The target was single-stranded DNA-binding protein from Saccharomycetales.

Target sequence: MFKQSIRSFSTTIKPQLAKMSLIGTIGSDLIKQTTSNGKDYLRYSIAVNSKNKGEQLTSWFNIACFNELQINFMTEYLGKGSKIFVEADVSNTNYEKSDGSKSTNLMLFQTNFEVLKYPKNESTEEAT

Starting binder: GIYDEIFSKAEEVKNIDDEDEAFDLAVEVAFLFLDAMENGEDGGGDVEELLQLLADNDDAFFYFANFLIFLLRQYRHHQ

The predicted pose of the binder on its target:
């Protein structure tokens, strides 16, 4: 019954489109998390540098990934300092907390990535 | 049952001040909930009660809602 309801709900929804593509440098350790029922996920930060009127600006984004193959690849081969291209679905919600303060809930759900530069081993630099 | 585990996890929301902890809880609850629904568990009234429980922490509630929508889109993609 609920499986049918979930599929009916998903079929009748016509979502708007909010997607983001980022090229940046991974800024946090890549540590796989696992839920109590065995679902893997990864949340990491990425730094995107740009210039605004000649001034260097760094924008930080938090990315969540729930694709097991992508998580396993990233945690095994990438890390802090890796440069990647990432595509994500975007959700951005503005809300008022119970203490009266304002907050923003930005979620970037990774759908795809490509490695542009693997992490550099600082001990492997050839200084000739 | 599985809904007892889901409600027990969701109740932890009231002890959470940290955004990262709220995110982790929301992910945990969402996966447990979808697993219960996939196994054909009757949780219709429990869903409304679950959402009301999560609403005690705005970060967890909005993370859960947005993540649930994302997961539903992934099911549609794989079907």
């Amino acid at each position: 019954m609920f499986k049918q309801s979930i599929r009916s709900f998903s079929t009748t929804i016509k979502p708007q489109l909010a997607k983001m593509s980022l090229i940046g440098t991974i800024g946090s350790d890549l540590i796989k998390q696992t839920t109590s029922n065995g679902k893997d996920y990864l949340r990491y930060s990425i730094a995107v540098n740009s210039k605004n009127k000649g001034e260097q600006l760094t924008s930080w984004f938090n990315i969540a990934c729930f694709n097991e193959l992508q998580i396993n690849f990233m945690t095994e081969y990438l890390g802090k300092g890796s440069k990647i291209f990432v595509e994500a679905d975007v959700s951005n919600t503005n809300y008022e907390k119970s203490d009266g303060s304002k907050s923003t809930n930005l979620m970037l759900f990774q759908t795809n990535f490509e490695v542009l530069k693997y992490p550099k081993n600082e001990s492997t630099e050839e200084a000739t | 049952g599985i809904y007892d585990e889901i409600f027990s996890k969701a109740e932890e929301v009231k002890n959470i001040d940290d955004e990262d902890e709220a995110f982790d809880l929301a992910v945990e609850v969402a996966f447990l909930f979808l697993d219960a629904m996939e196994n054909g568990e009757d949780g219709g009234g429990d869903v409304e009660e679950l959402l009301q429980l999560l609403a005690d922490n705005d970060d967890a509630f909005f993370y859960f809602a947005n993540f649930l929508i994302f997961l539903l889109r992934q099911y549609r993609h794989h079907q």

All structures and binding changes described here were predicted by computer, not measured in the lab.

## Trial 1: Glu38

The first mutation was glutamate 38 to alanine, at a site in the binder's helix 2 with no steady target contact. The mutant was predicted to bind about as well as its parent, the starting design, which was retained. Alanine did not engage the target either.

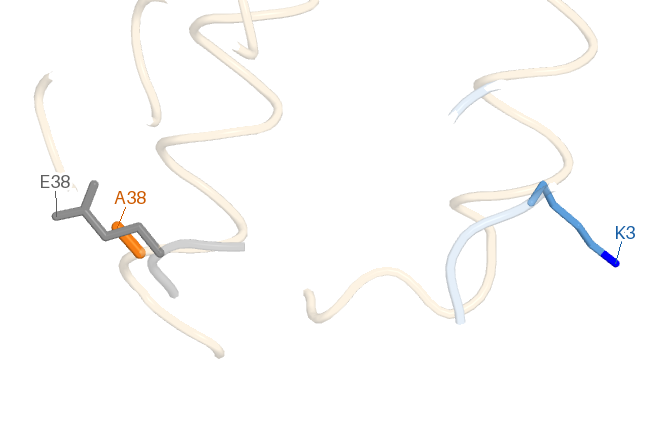
Glutamate 38 to alanine near target Lys3, with the old side chain gray, the new one orange and the target blue. Dashes in these pictures mark polar contacts in a single prediction; only those that persist from model to model count as bonds in the text.

## Trial 2: Met37

Methionine 37 to isoleucine altered the neighboring binder residue, which also lacked a stable contact. Predicted binding was flat, and the parent stayed. Ile37 gained no partner. Binder Arg73 lost its salt bridge to target Asp89, suggesting that this bridge contributed little.

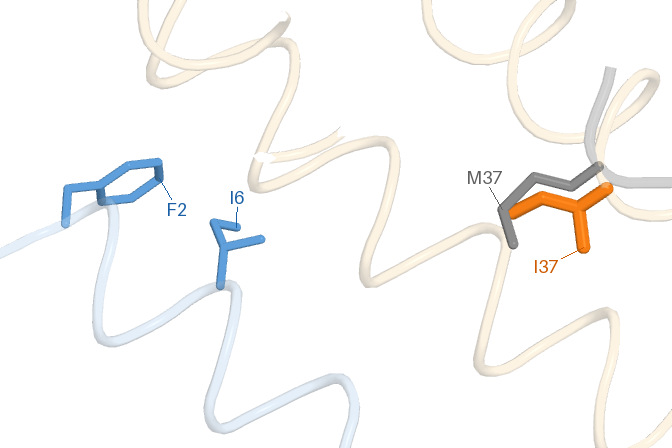
Methionine 37 to isoleucine, with target Phe2 and Ile6.

## Trial 3: Glu41

Glutamate 41 to aspartate shortened a binder loop residue with no lasting hold on the target. The modelled variant looked like neither a better nor a worse binder than the parent and was set aside. Asp41 remained unengaged, and the bridge from binder Arg73 to target Asp89 again disappeared without evident cost.

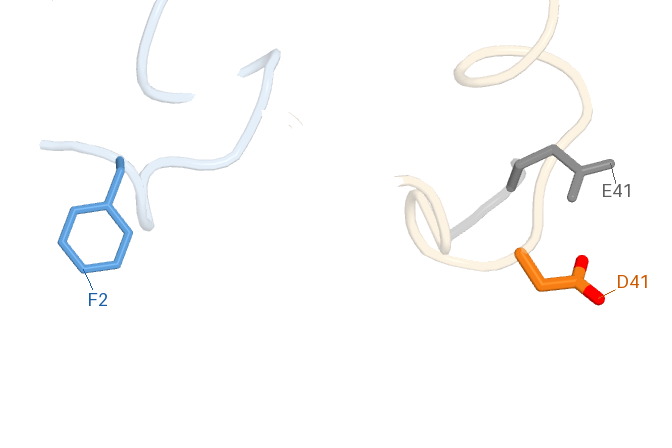
Glutamate 41 to aspartate, with target Phe2.

## Trial 4: Val27

Valine 27 to lysine replaced a helix 2 residue that nestled against target Tyr41 and Phe66. The mutant was expected to bind less avidly than the parent and was dropped. It could not be placed reliably on the target. A long, charged side chain probably fitted poorly where compact, nonpolar valine had met the aromatic rings.

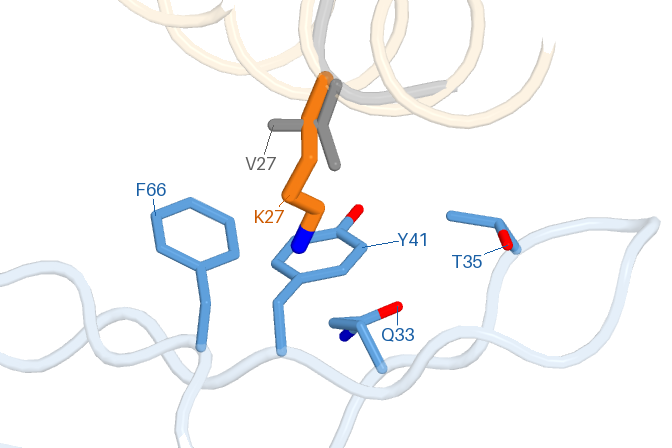
Valine 27 to lysine, overlaid on the parent's pose, with target Gln33, Thr35, Tyr41 and Phe66.

## Trial 5: Phe23, Glu28, Asp35 and Met37

This trial combined phenylalanine 23 to valine, glutamate 28 to alanine, aspartate 35 to asparagine and methionine 37 to tyrosine, all in helix 2. Phe23 had rested against target Tyr41, Arg43, Ala64 and Met107, while Glu28 lay against target Thr35 and hydrogen-bonded to the side chain and backbone of Ser36. Binder Asp35 only grazed target Asn37, and Met37 had no partner.

Predicted binding was down, so the parent stood. No dependable binding arrangement emerged. Losing the Phe23 ring or the Glu28 hydrogen bonds was a plausible cause, though neither was tested alone.

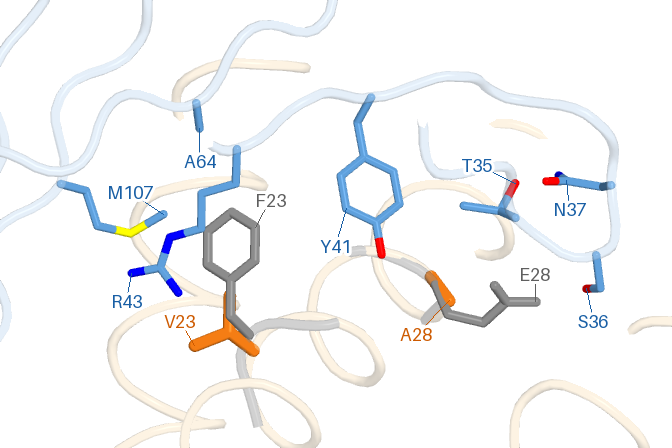
Phenylalanine 23 to valine and glutamate 28 to alanine, overlaid on the parent's pose, with target residues including Ser36, Tyr41, Arg43 and Met107.

## Trial 6: Leu72

Leucine 72 to valine trimmed a residue in the binder's helix 4 that brushed target Phe9. In the prediction, the variant looked about equal to the parent, and it was not kept. Valine gave up that marginal contact, which apparently mattered little.

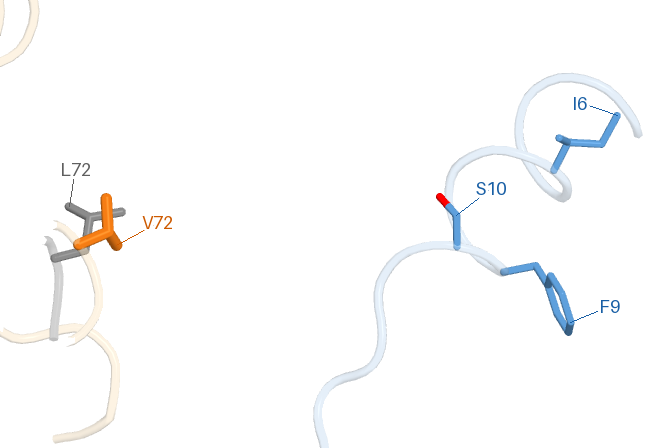
Leucine 72 to valine, with target Ile6, Phe9 and Ser10.

## Trial 7: Asp20, Leu32, Asn66 and Phe67

The mutations were aspartate 20 to methionine, leucine 32 to phenylalanine, asparagine 66 to tryptophan and phenylalanine 67 to tyrosine. In helix 2, Asp20 had formed a salt bridge with target Arg43, and Leu32 leaned on target Asn37. In helix 4, Asn66 hydrogen-bonded to target Ser91 and Thr93, and Phe67 met target Phe66 and Phe109.

The mutant was predicted to bind much like the parent, which remained. The binder shifted: Met20 lay against target Arg43, Phe32 skimmed target Asn37, Trp66 found no steady partner and Tyr67 moved to target Ser91. Binder Asp58 lost target Tyr95, and binder Arg73 lost its bridge. A new salt bridge from binder Asp24 to target Arg43 may have helped offset the losses.

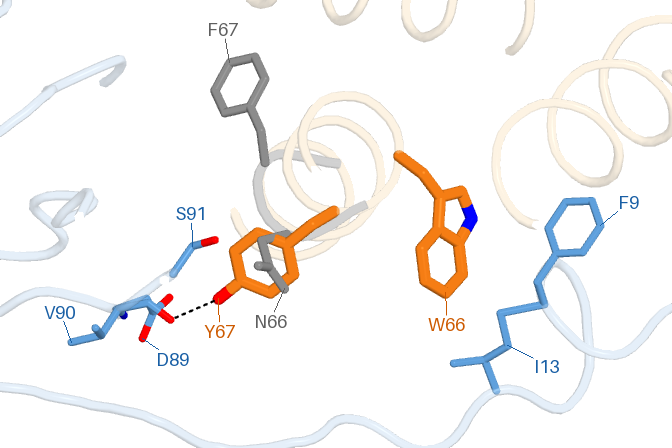
Asparagine 66 to tryptophan and phenylalanine 67 to tyrosine, with the parent overlaid on the new pose beside target Phe9, Ile13, Asp89, Val90 and Ser91.

## Trial 8: Phe31, Met37, Glu38 and Tyr63

Phenylalanine 31 to leucine came with methionine 37 to phenylalanine, glutamate 38 to leucine and tyrosine 63 to serine. Phe31 had contacted target Thr35, Lys39 and Phe66. Tyr63, in helix 4, hydrogen-bonded to target Arg43 and sat against Asn105 and Met107. The other two had no stable contacts.

The computed call was weaker binding, and the variant was discarded. Its placement was uncertain. Removing the rings at 31 and 63 seemed the likeliest cause, since leucine lacks a flat face and serine has little reach.

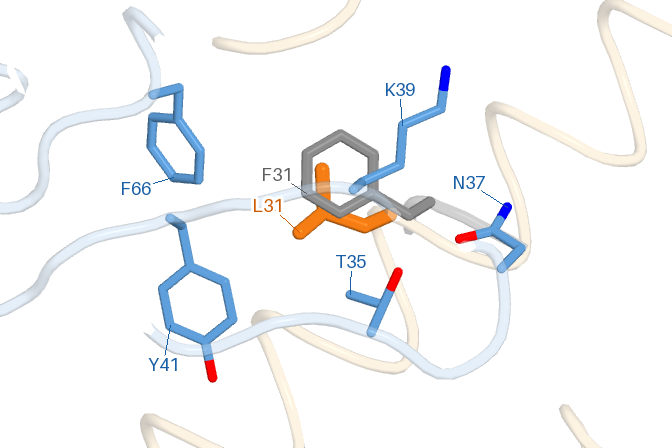
Phenylalanine 31 to leucine, with target Thr35, Asn37, Lys39, Tyr41 and Phe66.

## Trial 9: Phe70

Phenylalanine 70 to tryptophan enlarged a helix 4 ring that lay against target Phe66 and Phe109. The modelled variant looked like a far better binder and became the new parent.

Trp70 kept those aromatic contacts and also reached target Asp89, touching it and forming a hydrogen bond. The indole probably suited this spot because it offers a broad nonpolar face together with an NH donor for the carboxylate. The gain came despite losing the binder's Arg73 bridge to target Asp89 and its Asp59 hydrogen bond to target Tyr95.

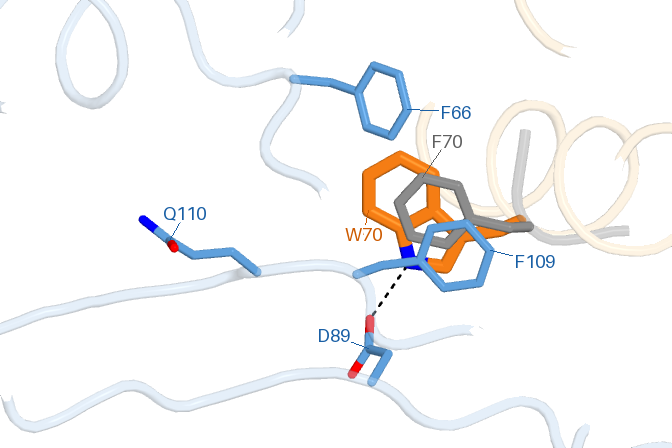
Phenylalanine 70 to tryptophan, with target Phe66, Asp89, Phe109 and Gln110.

## Trial 10: Leu32

Leucine 32 to tyrosine changed the residue resting on Asn37 in a target loop. The mutant was expected to bind less avidly than the Trp70 parent and was not adopted. Tyr32 scarcely reached Asn37, and binder Glu28 stopped packing against target Ser36. The bulkier ring may have disturbed the fit along this loop, even though binder Ile2 and Ile6 now met Ser36 and binder Asp58 met target Lys97.

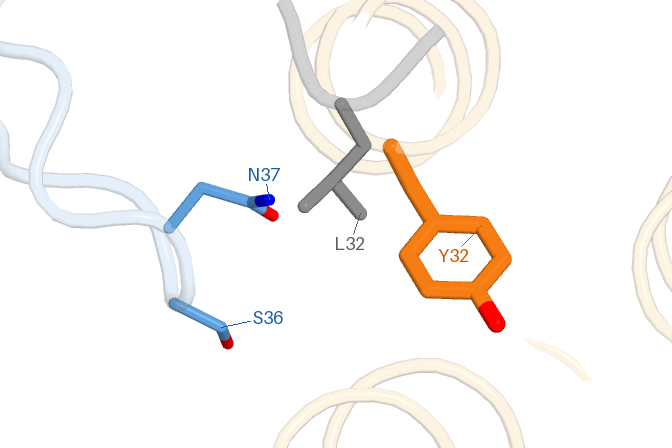
Leucine 32 to tyrosine, with target Ser36 and Asn37.

## Trial 11: Glu38, Phe62, Phe67 and His77

This trial joined glutamate 38 to alanine, phenylalanine 62 to histidine, phenylalanine 67 to isoleucine and histidine 77 to lysine. Phe62 had touched target Thr93, Tyr95 and Asn105, and Phe67 had touched target Phe66 and Phe109. Binder Glu38 and His77 had no steady partners.

Predicted binding was up, and all four mutations joined Trp70 in the new parent. His62 retained target Tyr95 and Asn105, Ile67 settled against target Met107 and Phe109, and Lys77 grazed target Asp89. Binder Asn66 also gained contact with Met107. A closer fit of helix 4 on the target's strands was a reasonable inference, but no single mutation could be credited. Ala38 stayed unengaged and had been neutral alone.

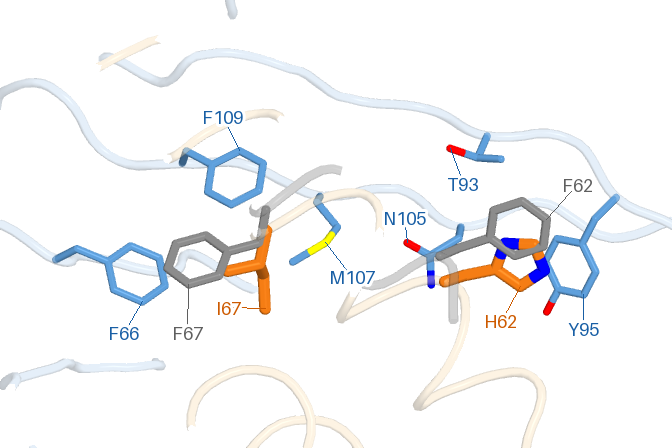
Phenylalanine 62 to histidine and phenylalanine 67 to isoleucine, with target Phe66, Thr93, Tyr95, Asn105, Met107 and Phe109.

## Trial 12: Asp20

Aspartate 20 to asparagine removed the charge from a salt bridge partner of target Arg43. The mutant was predicted to bind about as well as the parent, which was kept. Asn20 hydrogen-bonded to the same arginine, so a neutral polar contact apparently sufficed.

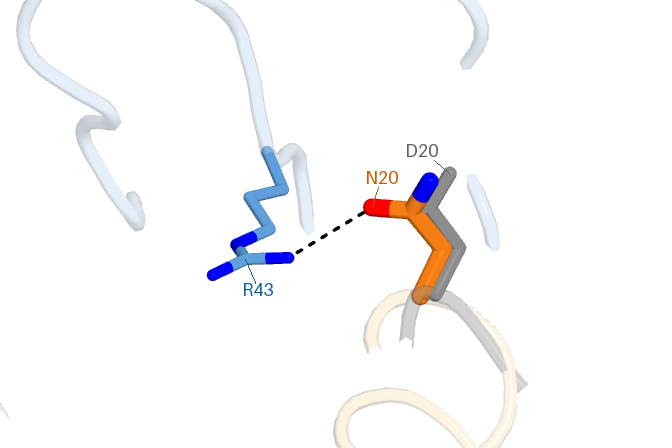
Aspartate 20 to asparagine, with target Arg43.

## Trial 13: Phe31, Asp58, Tyr63 and Trp70

The mutations were phenylalanine 31 to methionine, aspartate 58 to proline, tyrosine 63 to glutamine and tryptophan 70 to tyrosine. Phe31 had met target Thr35, Lys39 and Phe66, with a backbone hydrogen bond to Asn37. Asp58 touched target Tyr95, Tyr63 engaged target Arg43, Asn105 and Met107, and Trp70 spanned target Phe66, Asp89 and Phe109.

Computed binding was sharply down, leaving the parent in place. Met31 preserved its position's contacts, but Pro58 only brushed Tyr95, Gln63 kept just Met107, and Tyr70 packed without hydrogen-bonding to Asp89. Target Arg43 traded its bridge with binder Glu19 for one with Asp24. The lost hydrogen bonds at 63 and 70 were plausible contributors, though their effects were not isolated.

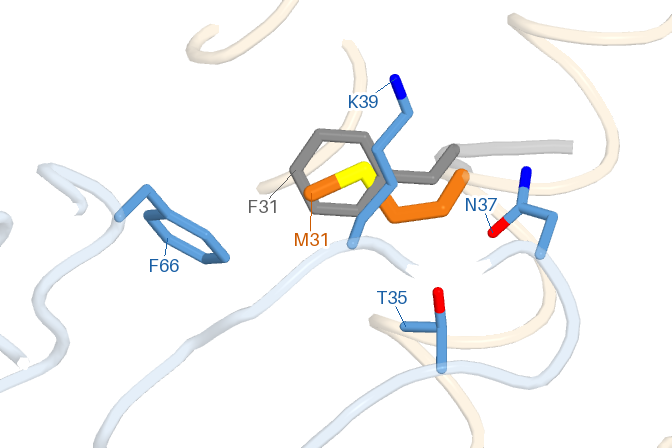
Phenylalanine 31 to methionine, with target Thr35, Asn37, Lys39 and Phe66.

## Trial 14: Met37

Methionine 37 to valine revisited a binder site without steady target contact. The modelled variant looked neither stronger nor weaker than the parent and was left behind. Valine, like isoleucine earlier, found no partner, consistent with a position outside the interface.

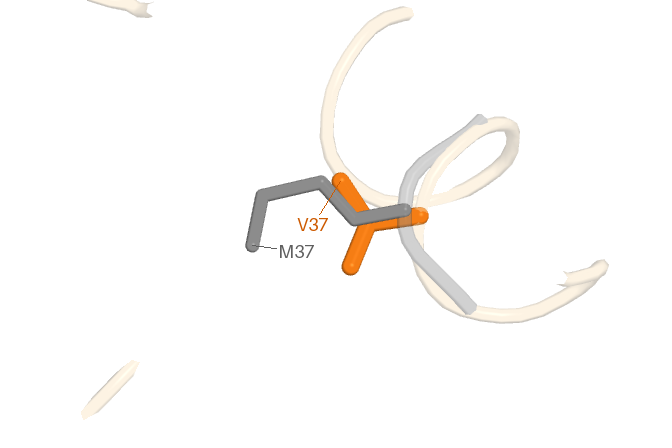
Methionine 37 to valine, with no target residue near enough to draw.

## Trial 15: Glu19, Asp58, Tyr63 and Trp70

Glutamate 19 to aspartate accompanied aspartate 58 to phenylalanine, tyrosine 63 to histidine and tryptophan 70 to lysine. Glu19 and Tyr63 had held target Arg43 by a salt bridge and a hydrogen bond, respectively. Asp58 lay on target Tyr95, and Trp70 on target Phe66, Asp89 and Phe109.

The mutant was expected to bind far less avidly than the parent and was rejected. In a shifted pose, Asp19 had no steady contact, Phe58 skimmed target Asn94, and His63 hydrogen-bonded to target Asn105 instead of Arg43. Lys70 formed a salt bridge with target Asp89 but lost Phe66, while binder Asp24 bridged to Arg43. The new charge pairs apparently could not replace the lost contacts.

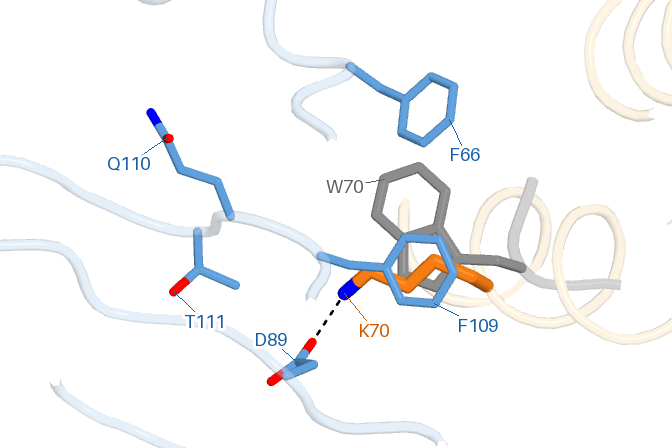
Tryptophan 70 to lysine, with target Phe66, Asp89, Phe109, Gln110 and Thr111.

## Trial 16: Phe23, Phe31, Asp59 and Tyr63

This trial combined phenylalanine 23 to tyrosine, phenylalanine 31 to aspartate, aspartate 59 to glutamate and tyrosine 63 to leucine. Phe23 and Tyr63 had both engaged target Arg43 and Met107, Phe31 covered target Thr35, Lys39 and Phe66, and Asp59 grazed target Tyr95.

Predicted binding fell steeply, and the parent was retained. With no trustworthy pose, the cause remained uncertain. Placing a charge against target Phe66, crowding position 23 with a hydroxyl and removing the Tyr63 hydrogen bond could each have contributed.

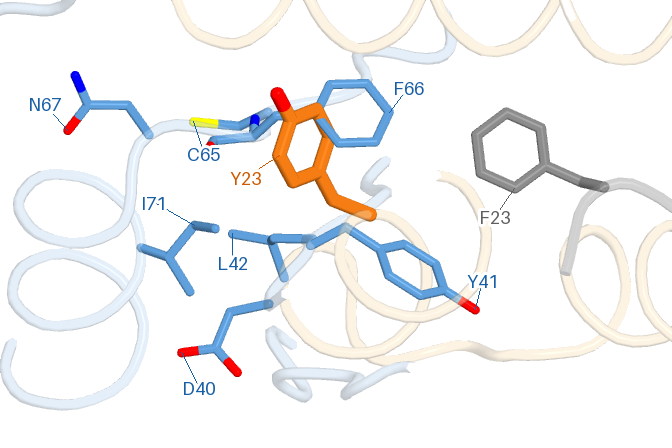
Phenylalanine 23 to tyrosine, overlaid on the parent's pose, with target residues including Tyr41, Leu42, Cys65 and Phe66.

## The resulting design and the target's preferences

The best design came from trial 11 and was predicted to bind far better than the start, with a confidently modelled interface. It carried Ala38, His62, Ile67, Trp70 and Lys77.

Final binder: GIYDEIFSKAEEVKNIDDEDEAFDLAVEVAFLFLDAMANGEDGGGDVEELLQLLADNDDAFHYFANILIWLLRQYRKHQ

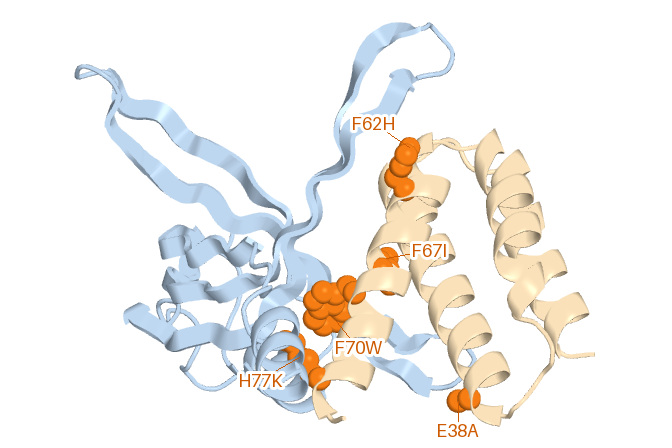
The final complex, with the target pale blue, the binder pale orange and side chains changed from the start as orange spheres.

The predictions favored a binder that laid helices 2 and 4 across the target's strands and adjoining loops. The clearest preference was tryptophan at 70, covering target Phe66 and Phe109 while hydrogen-bonding to Asp89. Elsewhere in helix 4, the favored design placed nonpolar Ile67 on target Met107 and Phe109, the His62 ring on target Tyr95, and polar Asn66 at target Ser91 and Thr93. Tyr63 supplied a ring and a hydrogen bond to target Arg43. Every variant lacking it had weaker predicted binding, although all carried other mutations.

In helix 2, the predictions favored nonpolar Phe23, Val27 and Phe31 over target Tyr41 and Phe66, with Glu28 and Leu32 along the target's Ser36 and Asn37 loop. Acidic Glu19 and an acidic or neutral polar residue at 20 complemented target Arg43. Single mutations at binder positions 37, 38, 41 and 72 made little difference. The predictions disfavored lysine at 27, tyrosine at 32, and combinations that stripped the rings from 23, 31 or 63 or gave up Trp70.